# Editing a minibinder against a DUF2799 protein

Our target is a DUF2799 domain-containing protein from Hyphomicrobiales.

Target sequence: MKGFARSVWVVSALAASAMALSTCATLNEDECKAADWYQLGQSDGGAGQPSNYVELHREACAKHGIPVNDTLWFQGWQLGIRVYCTPQNGLQVGRDGQSYKSSCPVDLAPEFLNAYQVGKRVFDARKELNEARSKLRKALDDLADAKDDDRQRLTIEAEALRTQVFGAEIRVQSAEANYDRYLADLSRGY

Starting binder, 65 residues: NNRRELRRLKRIFFKNARRLVKRMKRDAEDDDDDDEDKARKLRRNIKALRKLAKIRIRIQRLMQQ

Folding the sequences together gives this model.
């Protein structure tokens, strides 16, 4: 039974390696043939991809001898990226913890980034709280199994972690209040 | 007023909490301490945690939680 389970894991590892070697193509041959480059550019820009993202499409389609229309792609991209780079979207993608790819044009970037940071502070604060709670749970489990000579030390460590959880809860509440205020201000257009 | 006092208490809480965490890390890394020094440092850390707990309770009362 253990030898059979090991054989299954080895097969799975080989399959994962093959998938890793085949990853990162943005388009397959049929997609390259049927591409509407303007529409694809608009979709890529609307997803916040940088202006050099078309190079990945060029690599993907060159494998099949199919050229990419960079001019149409970039024309679409310019429309899409201006939809992505709004303060409203910056706030949402920041709260979701999405990475910013430095893609916004210089006239839109300051307002986008201000909103993005407000959202990102909520994401980061929630992540810190979850991490602090996980550490406290582990410390309480360790304390439950502790021998007498470790119990005082582990109790103090757990108390310090409870303090850190409380601090993280306050930071979440503060970040969420700031987020709600910022969103209300955006909704009024001020 | 409660909002001003709450901001003040939060500031004191985070300042003291950061100092305590930093000190506890140094205490754990100090290899040269004898048992009496370790006990003294532990008692000091317990006092600081009790102060932070009192501040926490005051913050919670002002927040009505």

Every structure and every effect described here came from computational prediction, and none was confirmed by experiment.

## The contact faces of the two binder helices

Step 1, L52E, was predicted to impair binding. In the parent, our best design so far, L52 on the binder's second helix rested against target T163. With glutamate there, the model could no longer place the binder reliably, so we had no new contacts to read. Threonine offers a methyl group for a leucine to lean on, and a carboxylate in that spot would probably have had to shed water with little in return. We kept the starting design.

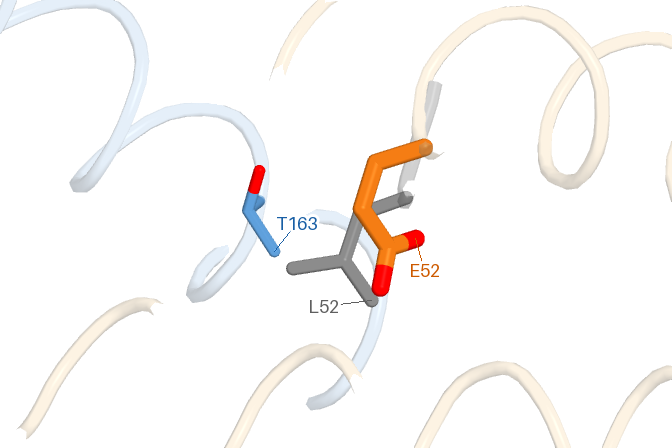
L52E beside target T163, with the old side chain in gray, the new one in orange and the target's residues in blue. Only one of the repeated predictions is pictured each time, with dashes for its possible hydrogen bonds; some don't hold up in repeat predictions, and the text doesn't count them.

In step 2, F14N/L52F/Q60H, predicted affinity decreased sharply. Binder F14, on the first helix, had covered target G167, I170 and R171, while binder L52 met target T163 and binder Q60 met target F166. The variant had no dependable bound arrangement. Trading a large nonpolar ring for a small polar amide at position 14 was a plausible cause, but with three edits together we could not assign the blame.

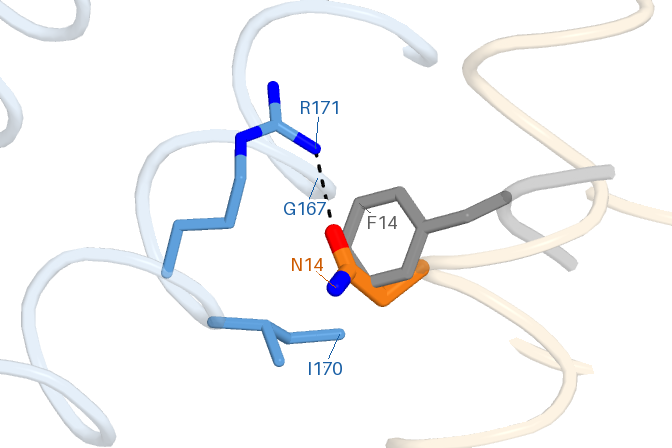
F14N with target G167, I170 and R171.

Step 3 was a single edit, I59T, and it was expected to reduce affinity greatly. Binder I59 had lain against the ring of target F166, and with threonine the docking became uncertain. Notice how modest the chemical change was: both side chains branch at the beta carbon, but threonine is shorter and carries a hydroxyl. That suggested the target's ring needed the reach and the hydrocarbon surface of isoleucine.

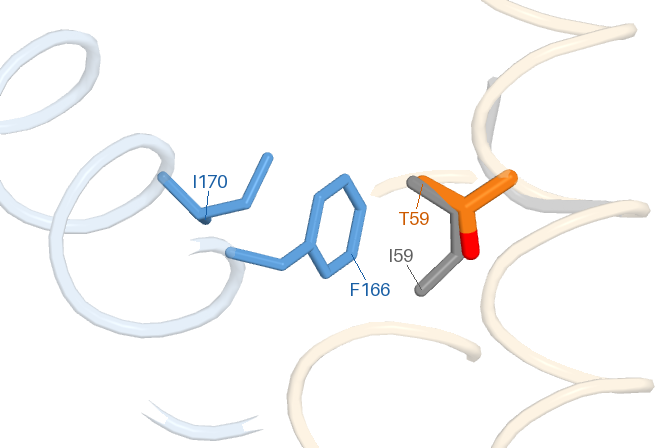
I59T, laid onto the parent's pose, with target F166 and I170.

Predicted affinity also decreased in step 4, with M24E. Binder M24, on helix 1, had touched target A160, and the glutamate variant gave no trustworthy complex. An alanine side chain is only a methyl group. Flexible, nonpolar methionine can settle over it, whereas a charged group presumably found nothing there to pair with.

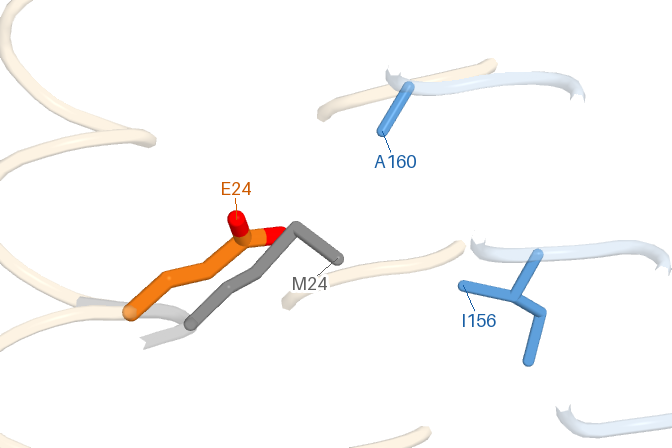
M24E near target I156 and A160.

Step 5, L49Q, was predicted to impair binding as well. Binder L49, on helix 2, had sat against target E159 and A160, and without it the binder's position was left in doubt. You might think a neighbouring glutamate would welcome an amide. But glutamate also has a hydrocarbon stem, and that stem and the alanine next to it probably made a surface better suited to leucine.

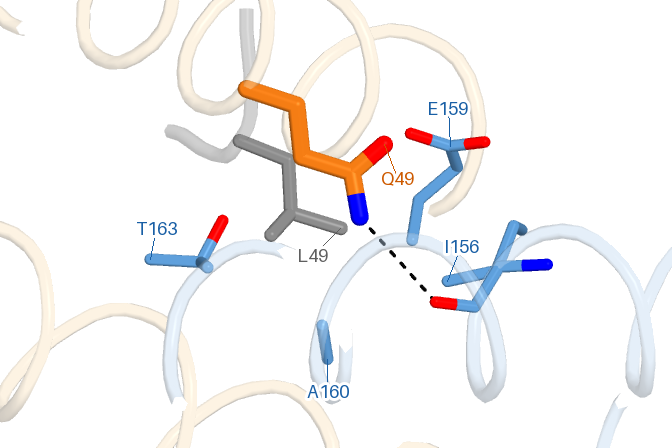
L49Q among target I156, E159, A160 and T163.

Q60E, in step 6, was expected to reduce affinity. Binder Q60 had been in contact with target F166, and the variant could not be docked with confidence. Glutamine and glutamate are nearly the same shape, so charge was the natural suspect: the electron-rich face of an aromatic ring is a poor partner for a carboxylate. The starting design was still the parent.

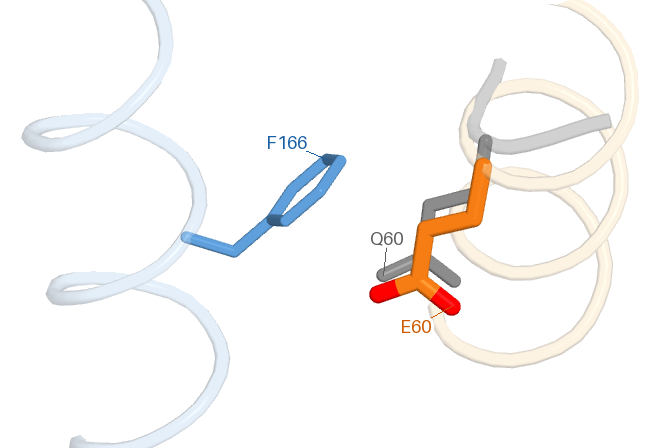
Q60E next to target F166.

## The basic residues facing target F166, I170 and R171

Step 7 combined K10Q/R18Y/R56K, and predicted affinity decreased steeply. Binder K10 had leaned on target I170 and binder R56 on target F166, while binder R18 lay close to the like charge of target R171. No reliable complex emerged. Long basic side chains can contribute through their carbon chains as well as their charges, and two such contacts were altered here, but this step could not separate the three edits.

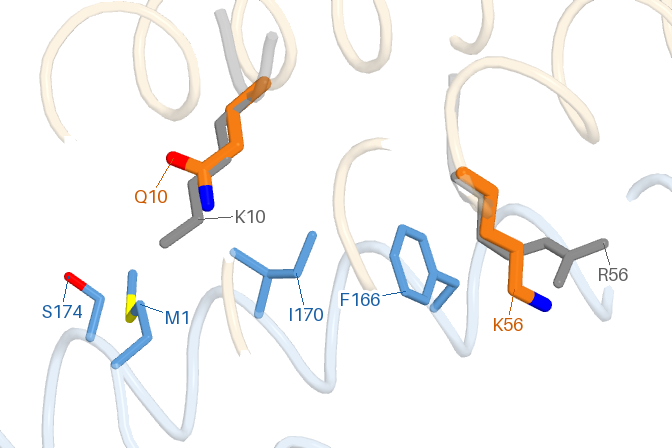
K10Q and R56K with target F166, I170 and S174, along with target M1.

Step 8, R18D, was predicted to improve binding. The arginine on helix 1 had put a positive charge near target R171, and the aspartate that replaced it made no lasting contact with the target. So we could not credit a salt bridge. The likelier explanation was that a repulsion had gone, perhaps helped by a loose attraction between opposite charges. An edit can pay off without adding a contact. The R18D design became the parent.

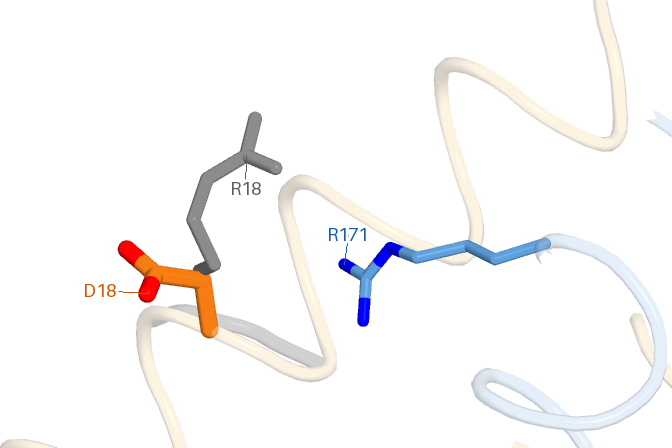
R18D near target R171.

## The surface from target I156 to F166

In step 9, F13Q/F14L/L49F was expected to reduce affinity substantially. In the new parent, binder F13 lay across target T163, F166 and G167, binder F14 covered target G167, I170 and R171, and binder L49 reached target I156, E159 and A160. The variant found no convincing way to sit on the target. It had lost both neighbouring rings on helix 1 and gained a bulky one on helix 2, and any of those changes could have contributed.

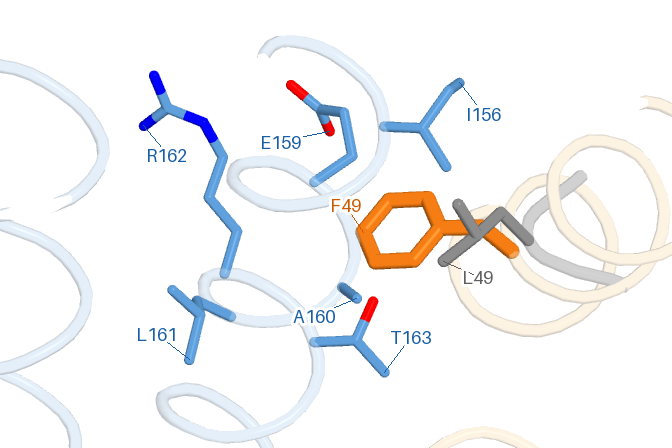
L49F, laid onto the parent's pose, with the target stretch that includes I156, E159, A160 and T163.

Step 10 took R56K alone, and it was predicted to impair binding. This time we had a complex to inspect. The binder's lysine still touched target F166, as the arginine had. Elsewhere, binder M24 gained a contact with target I156, and binder M63 lost its contact with target I170. The binder may have shifted a little, but these contacts did not clearly explain the decline. R56 stayed in the parent.

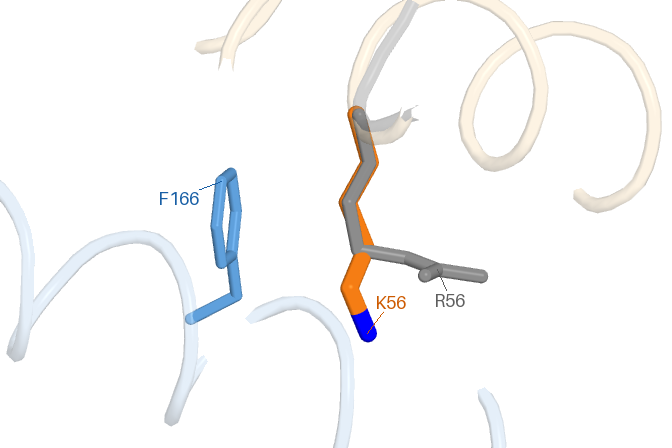
R56K against target F166.

With Q60W, in step 11, predicted affinity decreased markedly. Binder Q60 bordered target F166, so you could imagine a tryptophan stacking there. Instead, the model failed to settle on a bound position. The large, rigid indole may simply not have fitted. Together with Q60E, this suggested that the site suited a neutral side chain of moderate size.

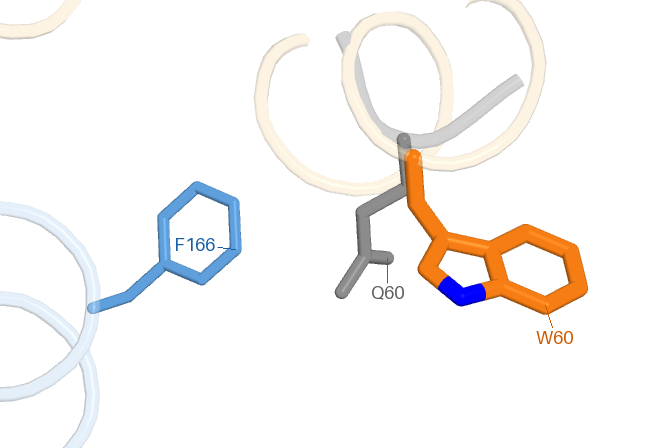
Q60W beside target F166.

Step 12, R56F, was predicted to impair binding severely. Binder R56 had also rested on target F166, and again an aromatic replacement left the docking unresolved. Arginine can bend its chain along a ring and present a positive charge to it, and phenylalanine can do neither. Flexibility, charge or both may have mattered.

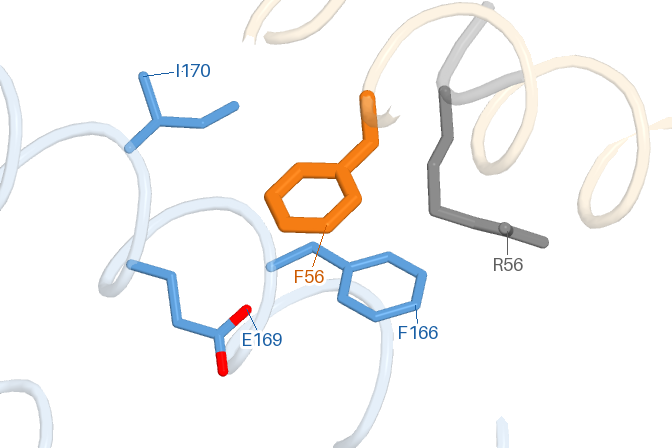
R56F with target F166, E169 and I170.

L49N came in step 13 and was expected to reduce affinity by a wide margin. The binder's leucine had spanned target I156, E159 and A160, while the asparagine variant had no credible placement. Like glutamine in step 5, asparagine brought a polar amide to a largely hydrocarbon surface. It is also shorter and less comfortable in a helix, which may have added to the cost.

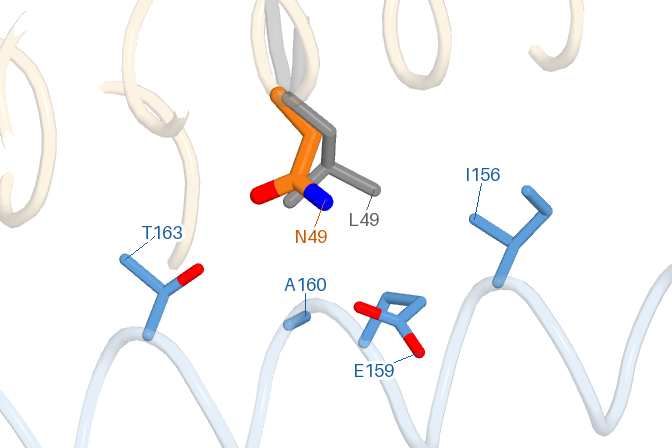
L49N, laid onto the parent's pose, with target I156, E159, A160 and T163.

Step 14, F13S, brought another large decrease in predicted affinity. The ring of binder F13 had lain over target T163, F166 and G167, and with serine no well-defined complex formed in the model. Glycine has no side chain, so it leaves a shallow hollow on a helix that a ring can fill. Serine was probably far too small for that job. Through all these steps, the R18D design remained the parent.

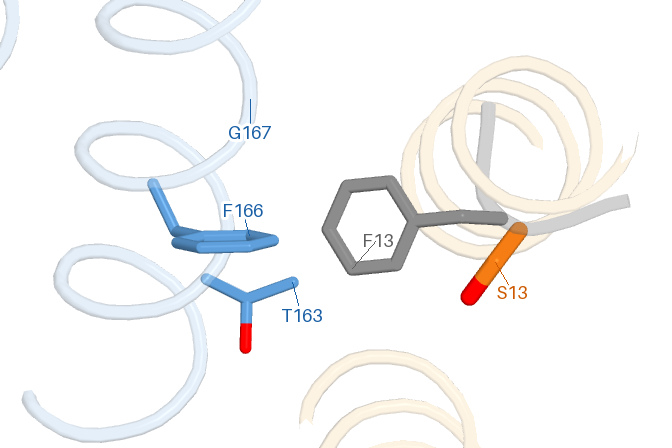
F13S, laid onto the parent's pose, with target T163, F166 and G167.

## Around target Q164 and along the target helix

Step 15, V21A, was expected to enhance affinity. Binder V21, on helix 1, had pressed against target Q164, and the alanine only grazed it. Less contact, then, was no loss here. Alanine favors a helix more than valine does, and removing a branched side chain may have eased crowding beside the polar glutamine, though the contacts alone did not establish either reason. We carried V21A forward with R18D.

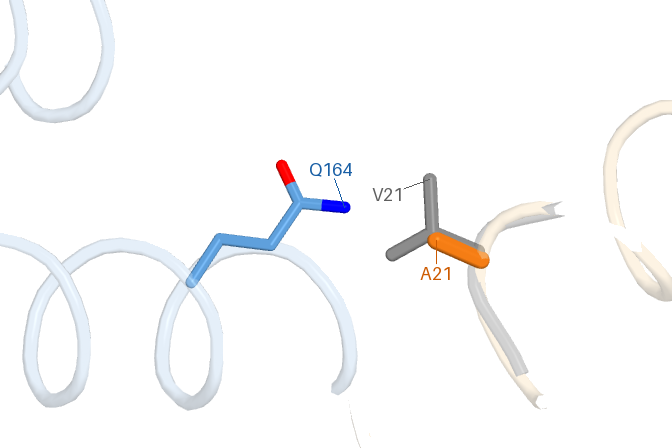
V21A beside target Q164.

In step 16, F13Y/F14L/R56K, predicted affinity increased. Binder Y13 kept the old ring's contacts with target T163, F166 and G167, extended to target I170, and formed a hydrogen bond to the backbone of target T163. Binder L14 covered target G167, I170 and R171, as the phenylalanine had, and binder K56 stayed on target F166. Meanwhile, the backbone of binder A17 gained a hydrogen bond with target Q164, and binder M63 came away from target I170.

It is tempting to credit the tyrosine, but no variant isolated it. Remember, too, that R56K alone had been unfavorable in an earlier parent, so it might have been a cost that the other edits outweighed, or it might have behaved differently in this setting. All three edits went into the new parent.

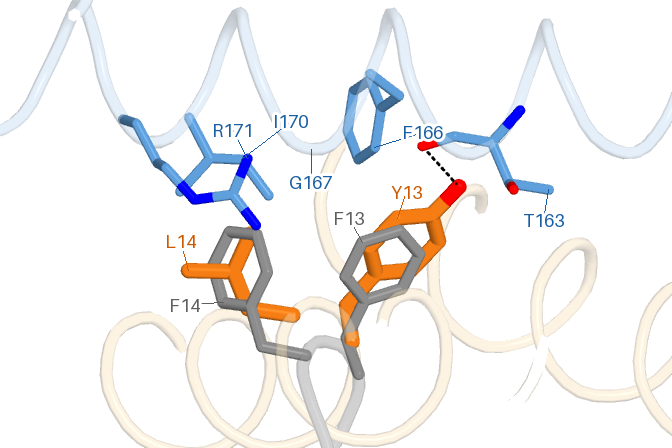
F13Y and F14L with target T163, F166, G167, I170 and R171.

Step 17, L14Q/L49E/K56Q, was predicted to impair binding heavily. Binder L14 had covered target G167, I170 and R171, binder L49 had met target E159 and A160, and binder K56 had met target F166. The variant could not be positioned with any certainty. Two leucines became polar, one of them turning negative right beside the target's E159, and a positive charge left the target's ring. That fitted the earlier pattern, without telling us which edit mattered most. The parent stood.

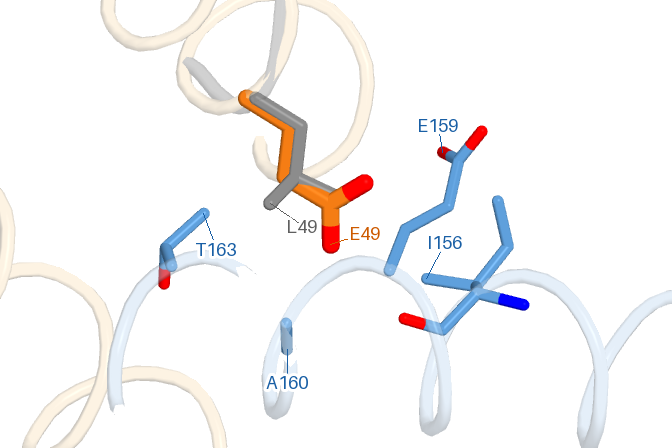
L49E, laid onto the parent's pose, with target I156, E159, A160 and T163.

Step 18, Y13F/L42M/L49I, left predicted affinity essentially unchanged. Binder F13 touched the same target residues as the tyrosine but lacked its hydrogen bond. On helix 2, binder L42 had touched target I156, and M42 reached target Q152 and R153 as well. Binder I49 kept the leucine's contacts with target E159 and A160, and binder M24 picked up target E157. These swaps preserved the nonpolar surfaces, which was probably why they were tolerated. The tyrosine's hydrogen bond looked dispensable, although gains elsewhere could have masked its loss. We kept the parent.

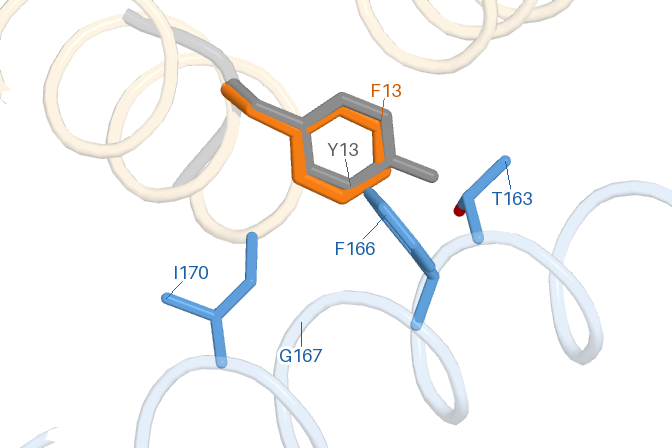
Y13F with target T163, F166, G167 and I170.

## The interface as a whole

The best design overall was the one from step 16, carrying F13Y/F14L/R18D/V21A/R56K. Its interface was modelled with confidence, and its predicted affinity was far higher than that of the starting binder.

Final sequence: NNRRELRRLKRIYLKNADRLAKRMKRDAEDDDDDDEDKARKLRRNIKALRKLAKIKIRIQRLMQQ

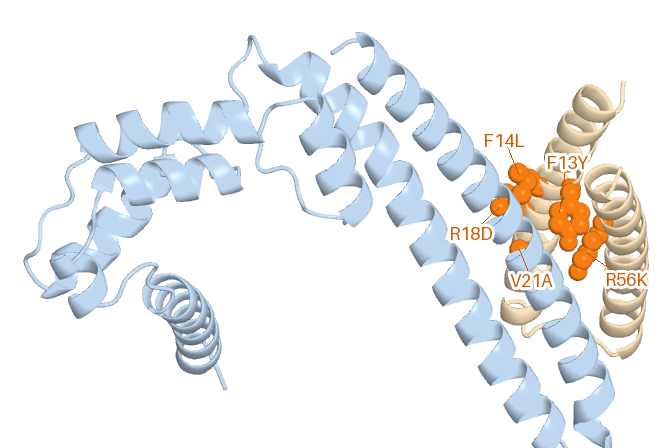
The whole final complex, with the target in pale blue, the binder in pale orange and the side chains that differ from the start as orange spheres.

So what did this target want? The predictions favored two binder helices covering the target's helical surface from I156 to R171, mostly with nonpolar side chains. On binder helix 1, they favored an aromatic ring at position 13, over target T163, F166 and G167, and a sizeable hydrophobic residue at 14, either leucine or phenylalanine. They also favored methionine over glutamate at binder position 24, a small residue at 21 beside target Q164, and aspartate over arginine at 18, near target R171.

On binder helix 2, the predictions favored leucine or possibly isoleucine at 49, against target E159 and A160, and leucine at 52, against target T163. Around target F166, they favored isoleucine at binder position 59, glutamine at 60 and a long basic residue at 56, where arginine beat lysine in the only direct comparison. Binder K10 touched target I170, and binder L42 and I46 touched target I156, but none of these was edited alone.

What the predictions disfavored were carboxylates on the contact faces at binder positions 24, 52 and 60, polar replacements for the hydrophobic residues at 13, 49 and 59, new aromatic rings at 56 or 60, and a positive charge facing the target's R171.